# Shaping a minibinder against Cmr5

A phenylalanine juts from a helix of the CRISPR type III-B/RAMP module-associated protein Cmr5, from a Thermoprotei archaeon. Tyrosines and aliphatic side chains surround it, forming an oily patch with charged edges. Our starting design, an 86-residue minibinder, lays two helices across this patch.

Target sequence: MSRPLIRMIEREEKGINIKENVKEIALLLSNYLDYFTPERYTYTKHGIMGPVGKLLGAMEGMRFKSKEALLGYIINIHNNTSLTKISPEAEKLLEDALDKLISLRSKVSDRTWLRIIRELDYAVYFNRISIILEKVEKKKQSEGE

Starting binder: DKRRTRLLRKIVILIREISDIADGMSSVSPDFLREAVKKLWKVAKKANDPDELKEILKVLGALLDVVRDIKDDDDGDDVEVFVRRR

Folding the sequences together gives this model.
């Protein structure tokens, strides 16, 4: 592959803070997962990611023609794989994340989009590990009171 | 306790391996990864129960698997823009 082509793609996306956008979206999706209560927890990536894995897979392929259709798809997965129905707070977190993803999609190349989705997939997973460990630590402190 | 010390040594080895790979990465995920590893070590230092330390080892193993997948992806050529499979 030609090096001039790689530099041209990078220039076309100059001025978009990809790193900061990925961080913001990862935090929204991670916060959404606070409202997801699966029947079983595991530390595997698929177990930790819950419905977010399906969301990112759908965004990677751009399989849905509207935000509303995609949101409905993810909410349906949430409700069918959780112990409880999605709350308005959780739905808003999903919607805010989707708004940012859709906006970002229009501003980047297909190549950059695939990299963004991959980075989000990993960033959410790592962040959720941190959050779960923090909750376990706080629970131990409360029980020690 | 000899079991606790042995398990903690294994944990340190895994943390070092994960950290070495993370230092070579240029994406946003290393910041989140470093935070996760820091919290795992904090929990490990307080743990007296070998079963608790074994669970921490399982989490570190899962993190290492993911980190190795990221490294393989970062080492790849970007010419395959439309490939969505690992």
């Amino acid at each position: 592959m030609s090096r001039p082509l790689i530099r041209m793609i990078e220039r076309e996306e100059k001025g978009i803070n990809i790193k900061e956008n990925v961080k913001e979206i990862a935090l929204l999706l991670s916060n959404y997962l606070d409202y997801f209560t699966p029947e079983r927890y595991t530390y595997t990536k698929h177990g930790i990611m819950g419905p977010v894995g399906k969301l990112l897979g759908a965004m990677e392929g751009m399989r849905f023609k509207s935000k509303e259709a995609l949101l409905g798809y993810i909410i349906n997965i949430h409700n069918n794989t959780s112990l409880t129905k999605i709350s308005p707070e959780a739905e808003k977190l999903l919607e805010d994340a989707l708004d940012k993803l859709i906006s970002l999609r229009s501003k980047v190349s297909d190549r950059t989009w695939l990299r963004i989705i991959r980075e989000l997939d990993y960033a959410v997973y790592f962040n959720r590990i941190s959050i779960i460990l923090e909750k376990v630590e706080k629970k131990k402190q409360s029980e020690g009171e | 306790d000899k079991r606790r010390t042995r398990l903690l040594r294994k944990i340190v080895i895994l943390i070092r391996e994960i950290s070495d790979i993370a230092d070579g990465m240029s994406s946003v995920s290393p910041d989140f990864l470093r935070e996760a590893v820091k919290k795992l070590w904090k929990v490990a230092k307080k743990a007296n129960d070998p079963d608790e330390l074994k669970e921490i080892l399982k989490v570190l193993g899962a993190l290492l698997d993911v980190v190795r997948d990221i490294k393989d992806d970062d080492d790849g050529d970007d010419v395959e823009v439309f490939v969505r499979r690992r």

All structures and binding effects here are computed, and none has been tested by experiment.

The phenylalanine is target F126, and the patch includes Y43, Y122, Y125, I129 and L133. Binder helices 2 and 3 cover it and form salt bridges around its rim. Each candidate is built from the best design so far, called the reference, and compared with it.

## L33F

Binder L33, in helix 2, rests against target F126. Replacing it with phenylalanine is predicted to diminish binding. No reliable pose emerges, so the new contacts are unknown, but a rigid ring may be too bulky here.

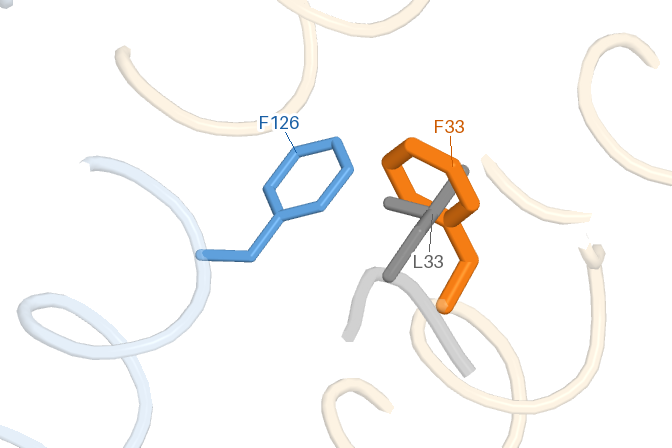
L33F beside target F126, with the old side chain gray, the new one orange and the target's residues blue. The close-ups each come from a single predicted structure, whose polar contacts are dashed; the text goes by what most predictions agree on, which may be fewer bonds.

## A36H

A36, also in helix 2, touches target I129 and makes a backbone hydrogen bond to S130. The histidine candidate underperforms in silico and cannot be placed on the target with confidence. The helices probably approach too closely to admit a ring.

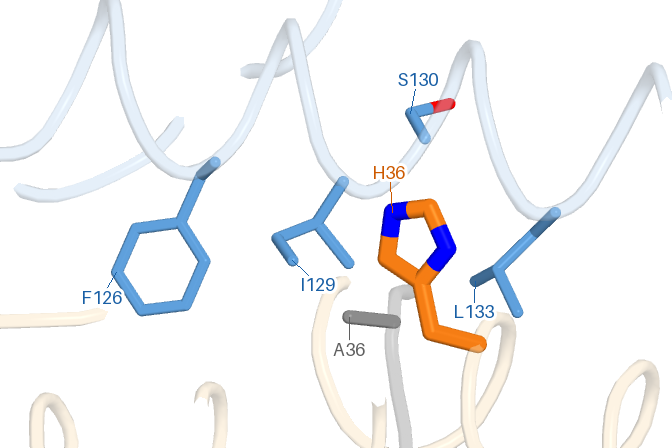
A36H with target F126, I129, S130 and L133.

## D69E

In helix 3, binder D69 only grazes target Y122. Glutamate, one carbon longer with the same charge, is predicted to boost binding, and this candidate becomes the reference. E69 still just brushes Y122, but the pose shifts and binder L63 reaches target I129, suggesting an indirect benefit.

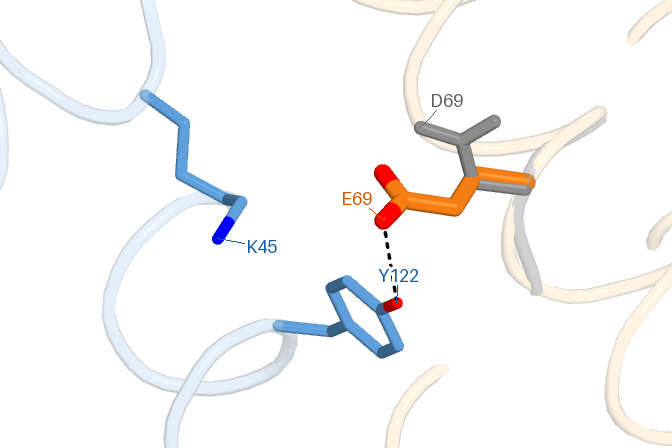
D69E with target K45 and Y122.

## A62F

Binder A62 sits in helix 3 against target Y43. Phenylalanine here is inferior by the score. The ring contacts target Y43 and T44, but the binder moves: its V28 loses packing and a backbone hydrogen bond with target E119, and its L63 leaves I129. Making room for the ring seems to cost more than it gains.

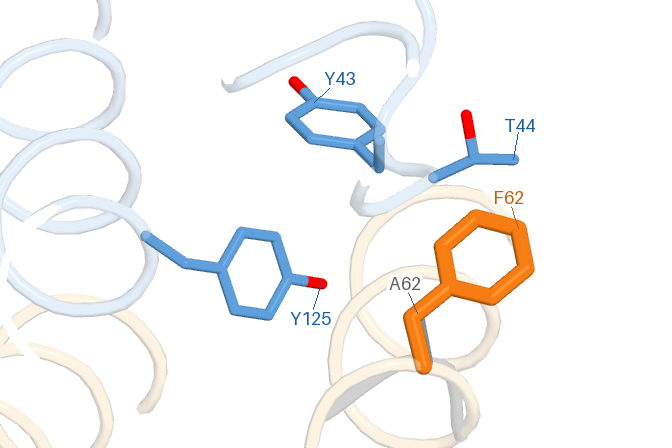
A62F with target Y43, T44 and Y125.

## E69K

This substitution reverses the charge of binder E69, which lightly touches target Y122. It is predicted to be damaging. Lysine makes the same marginal contact, so packing offers no explanation, though repulsion from nearby target K45 is possible.

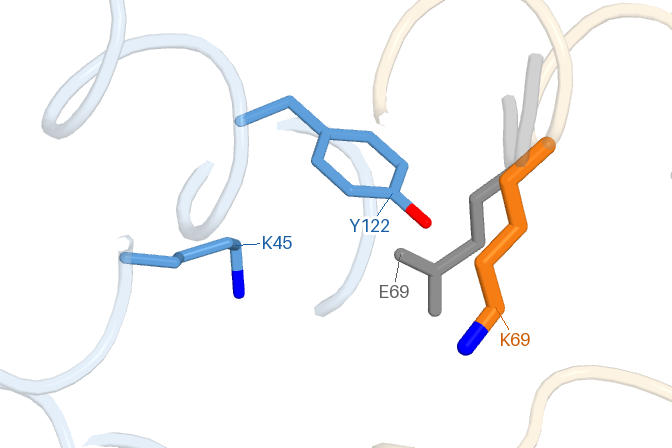
E69K with target K45 and Y122.

## A62S

Serine adds a hydroxyl to binder A62, whose methyl group meets target Y43. The candidate underperforms the reference in silico. In a shifted pose, S62 only skims target Y43, T44 and Y125. Taken with A62F, this suggests the position suits something both small and nonpolar.

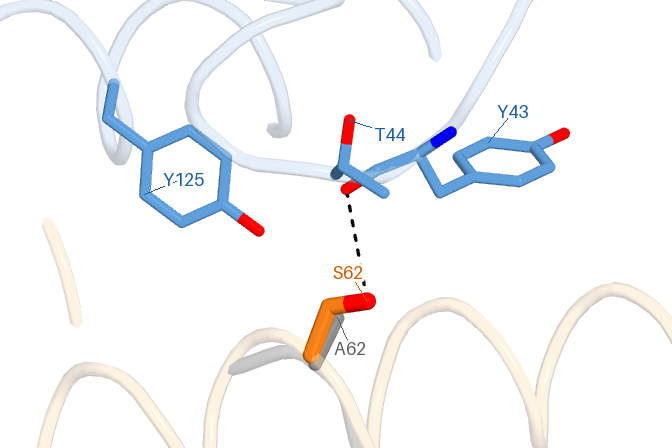
A62S with target Y43, T44 and Y125.

## S27H/S29M/K39Y

Binder loop residue S27 hydrogen-bonds to target E119, as does the backbone of S29, which also touches target F126 from helix 2. Further along, binder K39 lies against target S130, L133 and E134, forming a salt bridge with the last. Changing all three is predicted to diminish binding sharply, and leaves no trustworthy pose. Tyrosine cannot keep the salt bridge, but the blame cannot be assigned to one substitution.

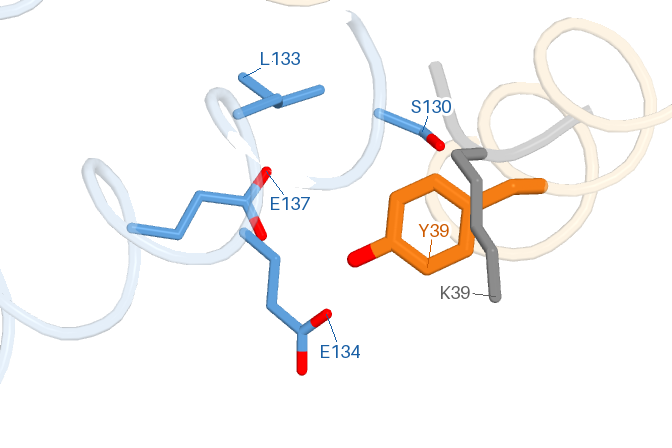
K39Y with target S130, L133, E134 and E137.

## L63M

From helix 3, binder L63 contacts target Y125, F126 and I129 at the heart of the patch. Methionine is predicted to boost binding greatly and joins D69E in the reference.

M63 keeps F126 and I129 as the pose shifts. Binder S27 and V28 let go of target E119, with S27 now hydrogen-bonding to target R118 and V28 meeting R118 and Y122. The flexible, unbranched side chain may let the helices settle better while keeping the core hydrophobic.

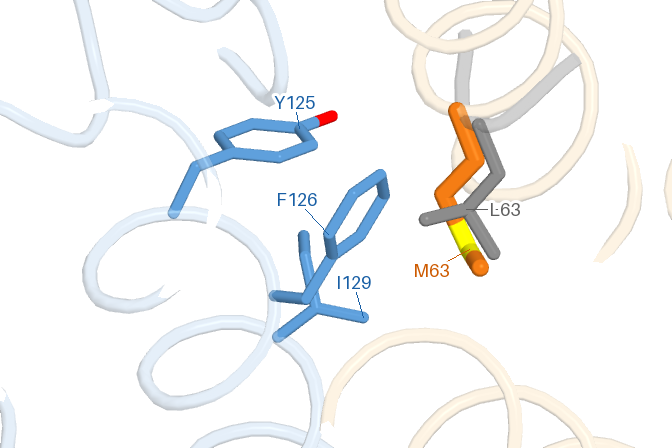
L63M with target Y125, F126 and I129.

## R84E

R84, in the binder's tail, has no lasting contact with the target. Reversing its charge gives a candidate that is inferior by the score. E84 finds no steady partner either, yet the pose moves: binder S27 and V28 lose target R118, and V28 trades target Y122 for K19. Local contacts do not explain this distant response.

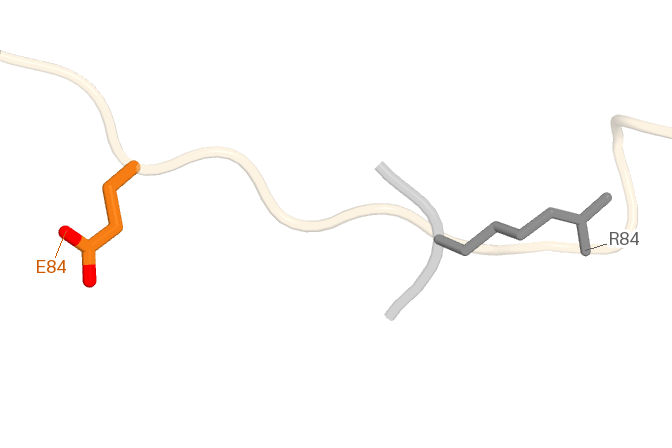
R84E, with the old binder laid onto the new pose and no target residue near enough to draw.

## E52I

Binder E52, in helix 3, forms a salt bridge with target K140. Isoleucine is predicted to be severely damaging. It touches target E137 instead, and the binder shifts. Although binder F32 gains target K23, A36 loses target I129 and S130, and K39 loses target L133. The salt bridge probably holds this end of the interface in register.

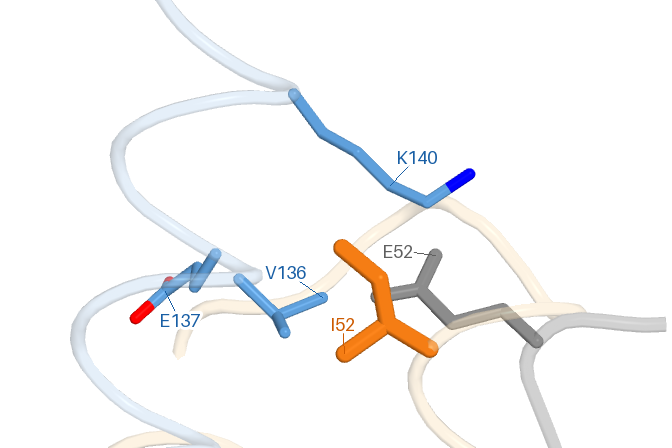
E52I with target V136, E137 and K140.

## D78M

In the reference, binder loop residue D78 makes only glancing contact with target R118. Methionine underperforms in silico. It has no stable partner, and binder S27 and V28 lose their contacts with R118. An acidic side chain may better suit this arginine-rich edge of the target.

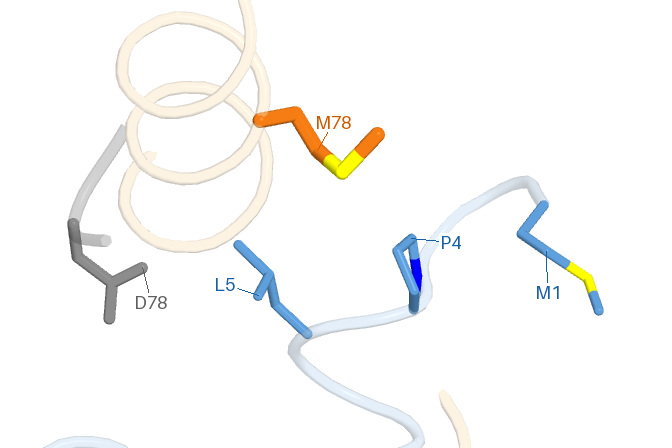
D78M with target M1, P4 and L5, the old binder laid onto the new pose.

## M25E

M25, in the loop before binder helix 2, brushes target R3 and L5. Glutamate is predicted to diminish binding. E25 grazes target L5 and R7 without forming a salt bridge. As the pose shifts, binder S27 loses target R118, V28 moves from target R118 and Y122 to K19 and V22, and binder S29 picks up Y122. That rearrangement may matter more than the faint local contacts.

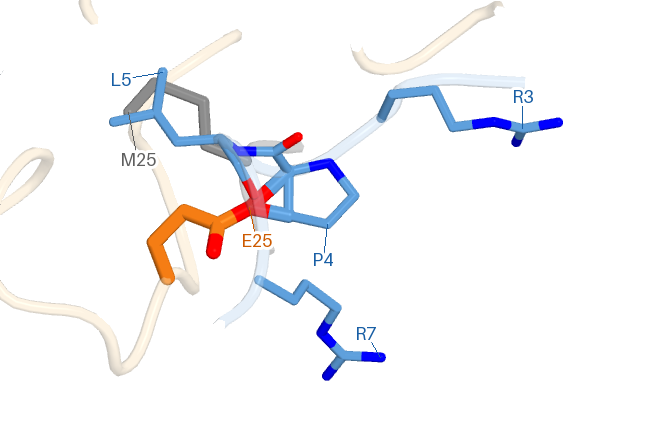
M25E with target R3, P4, L5 and R7, the old binder laid onto the new pose.

## S29A/F32A/V59M

In binder helix 2, S29 makes a backbone hydrogen bond to target E119, and F32 lies against target A123 and N127. In helix 3, V59 touches target Y43 and I129. The combination outperforms the reference in silico, and all three substitutions carry forward.

A29 keeps the backbone bond and adds target Y122, A32 only skims the surface, and M59 extends to target L133 while keeping both earlier partners. In the shifted pose, binder S27 returns from target R118 to E119, and V28 exchanges target R118 and Y122 for K19 and V22. Trimming one helix while filling out the other may improve the fit, though no substitution is tested alone.

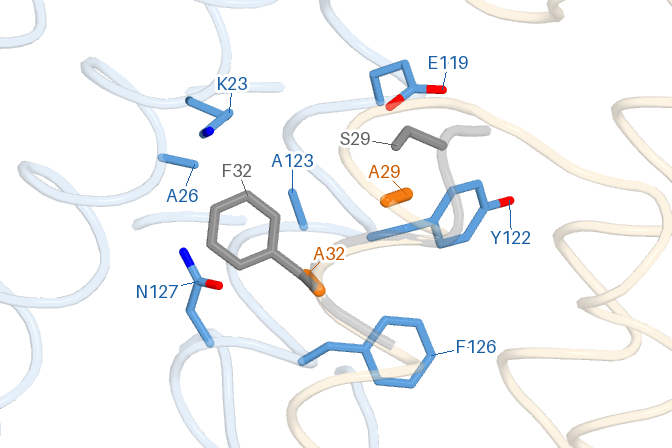
F32A and S29A with target K23, A26, E119, Y122, A123, F126 and N127.

## S26A

Binder S26 is a loop residue with no persistent target contact. By the score, alanine is inferior. It also stays clear of the target while the pose shifts, so the contacts leave the result unexplained. Serine may help shape the loop.

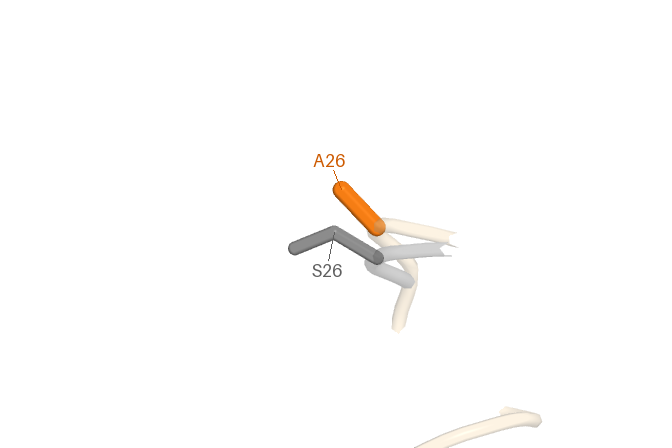
S26A, with no target residue near enough to draw.

## S27E/K46N/R84E

Binder S27 hydrogen-bonds to target E119, K46 in helix 2 lightly touches target E137 and K140, and R84 in the tail has no steady partner. Together, the substitutions are predicted to be highly damaging. E27 loses the hydrogen bond and lies against target I6 and I9, N46 grazes K140, and E84 remains unengaged. All three make the binder more negative, which may suit the target's glutamates poorly, but their effects cannot be separated.

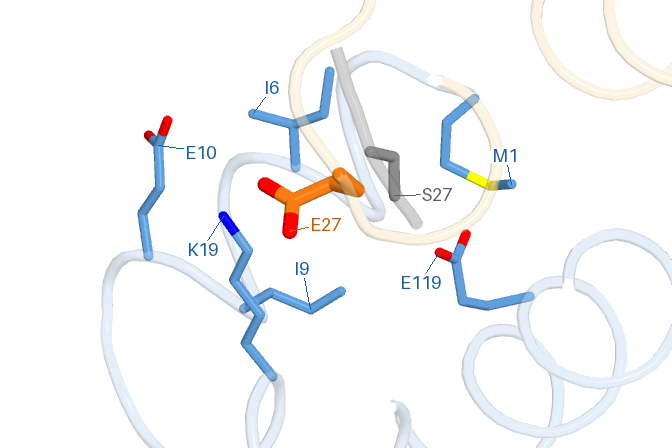
S27E with target M1, I6, I9, E10, K19 and E119.

## S27E/L33S/K46N

Binder S27, bonded to target E119, and K46, near target E137 and K140, now change along with L33, which rests on target F126. This candidate underperforms in silico. E27 contacts target I6 and E119, bringing its charge close to acidic E10 and E119. S33 still touches F126, and N46 brushes K140. Elsewhere, binder I70 loses target F126 and D73 loses its hydrogen bond to target Y122. Charge repulsion is a plausible contributor, although S27E is never isolated.

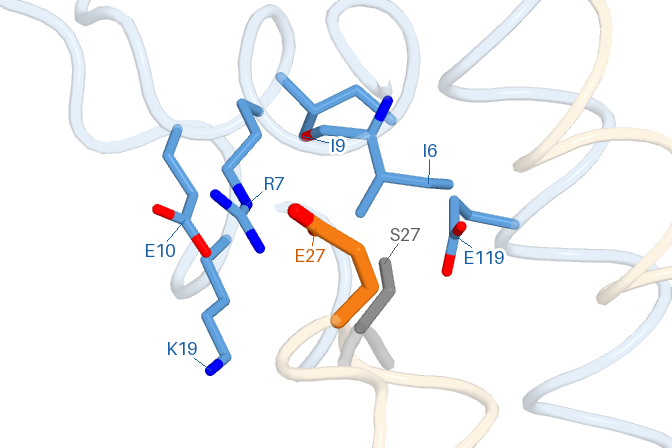
S27E with target I6, R7, I9, E10, K19 and E119.

## The final design: S29A/F32A/V59M/L63M/D69E

The best design combines D69E, L63M and S29A/F32A/V59M. It is far superior to the starting binder by the score, and its interface is modeled with confidence.

Final binder: DKRRTRLLRKIVILIREISDIADGMSSVAPDALREAVKKLWKVAKKANDPDELKEILKMLGAMLDVVREIKDDDDGDDVEVFVRRR

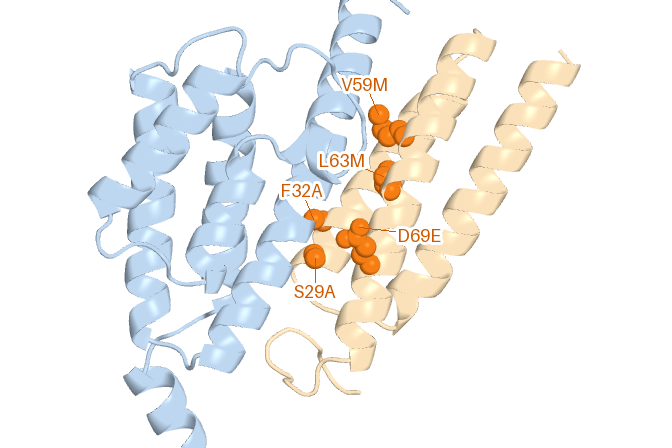
The final complex, with the target pale blue, the binder pale orange and side chains that differ from the start as orange spheres.

## What Cmr5 wants from a binder

The predictions favor a pliable hydrophobic core. Binder M59 and M63 together cover target Y43, Y125, I129 and L133, with the clearest evidence for methionine at 63. Binder L33, V66 and I70 surround target F126. Alanine is favored at binder positions 36 and 62, and at 29 and 32 in combination with M59.

Around that core, the favored design pairs opposite charges: binder E52 with target K140, K39 with target E134, K42 with target E137, and D73 with target R118. It also keeps binder S27 as a hydrogen-bond partner for target E119, and prefers glutamate to aspartate or lysine at binder position 69.

The predictions argue against rings at binder positions 33, 36 and 62, against trading the E52 salt bridge for a hydrophobic contact and, more tentatively, against an acid at 27. They also favor leaving binder M25, S26, D78 and R84 alone, since even these loosely engaged loop residues are predicted to affect binding.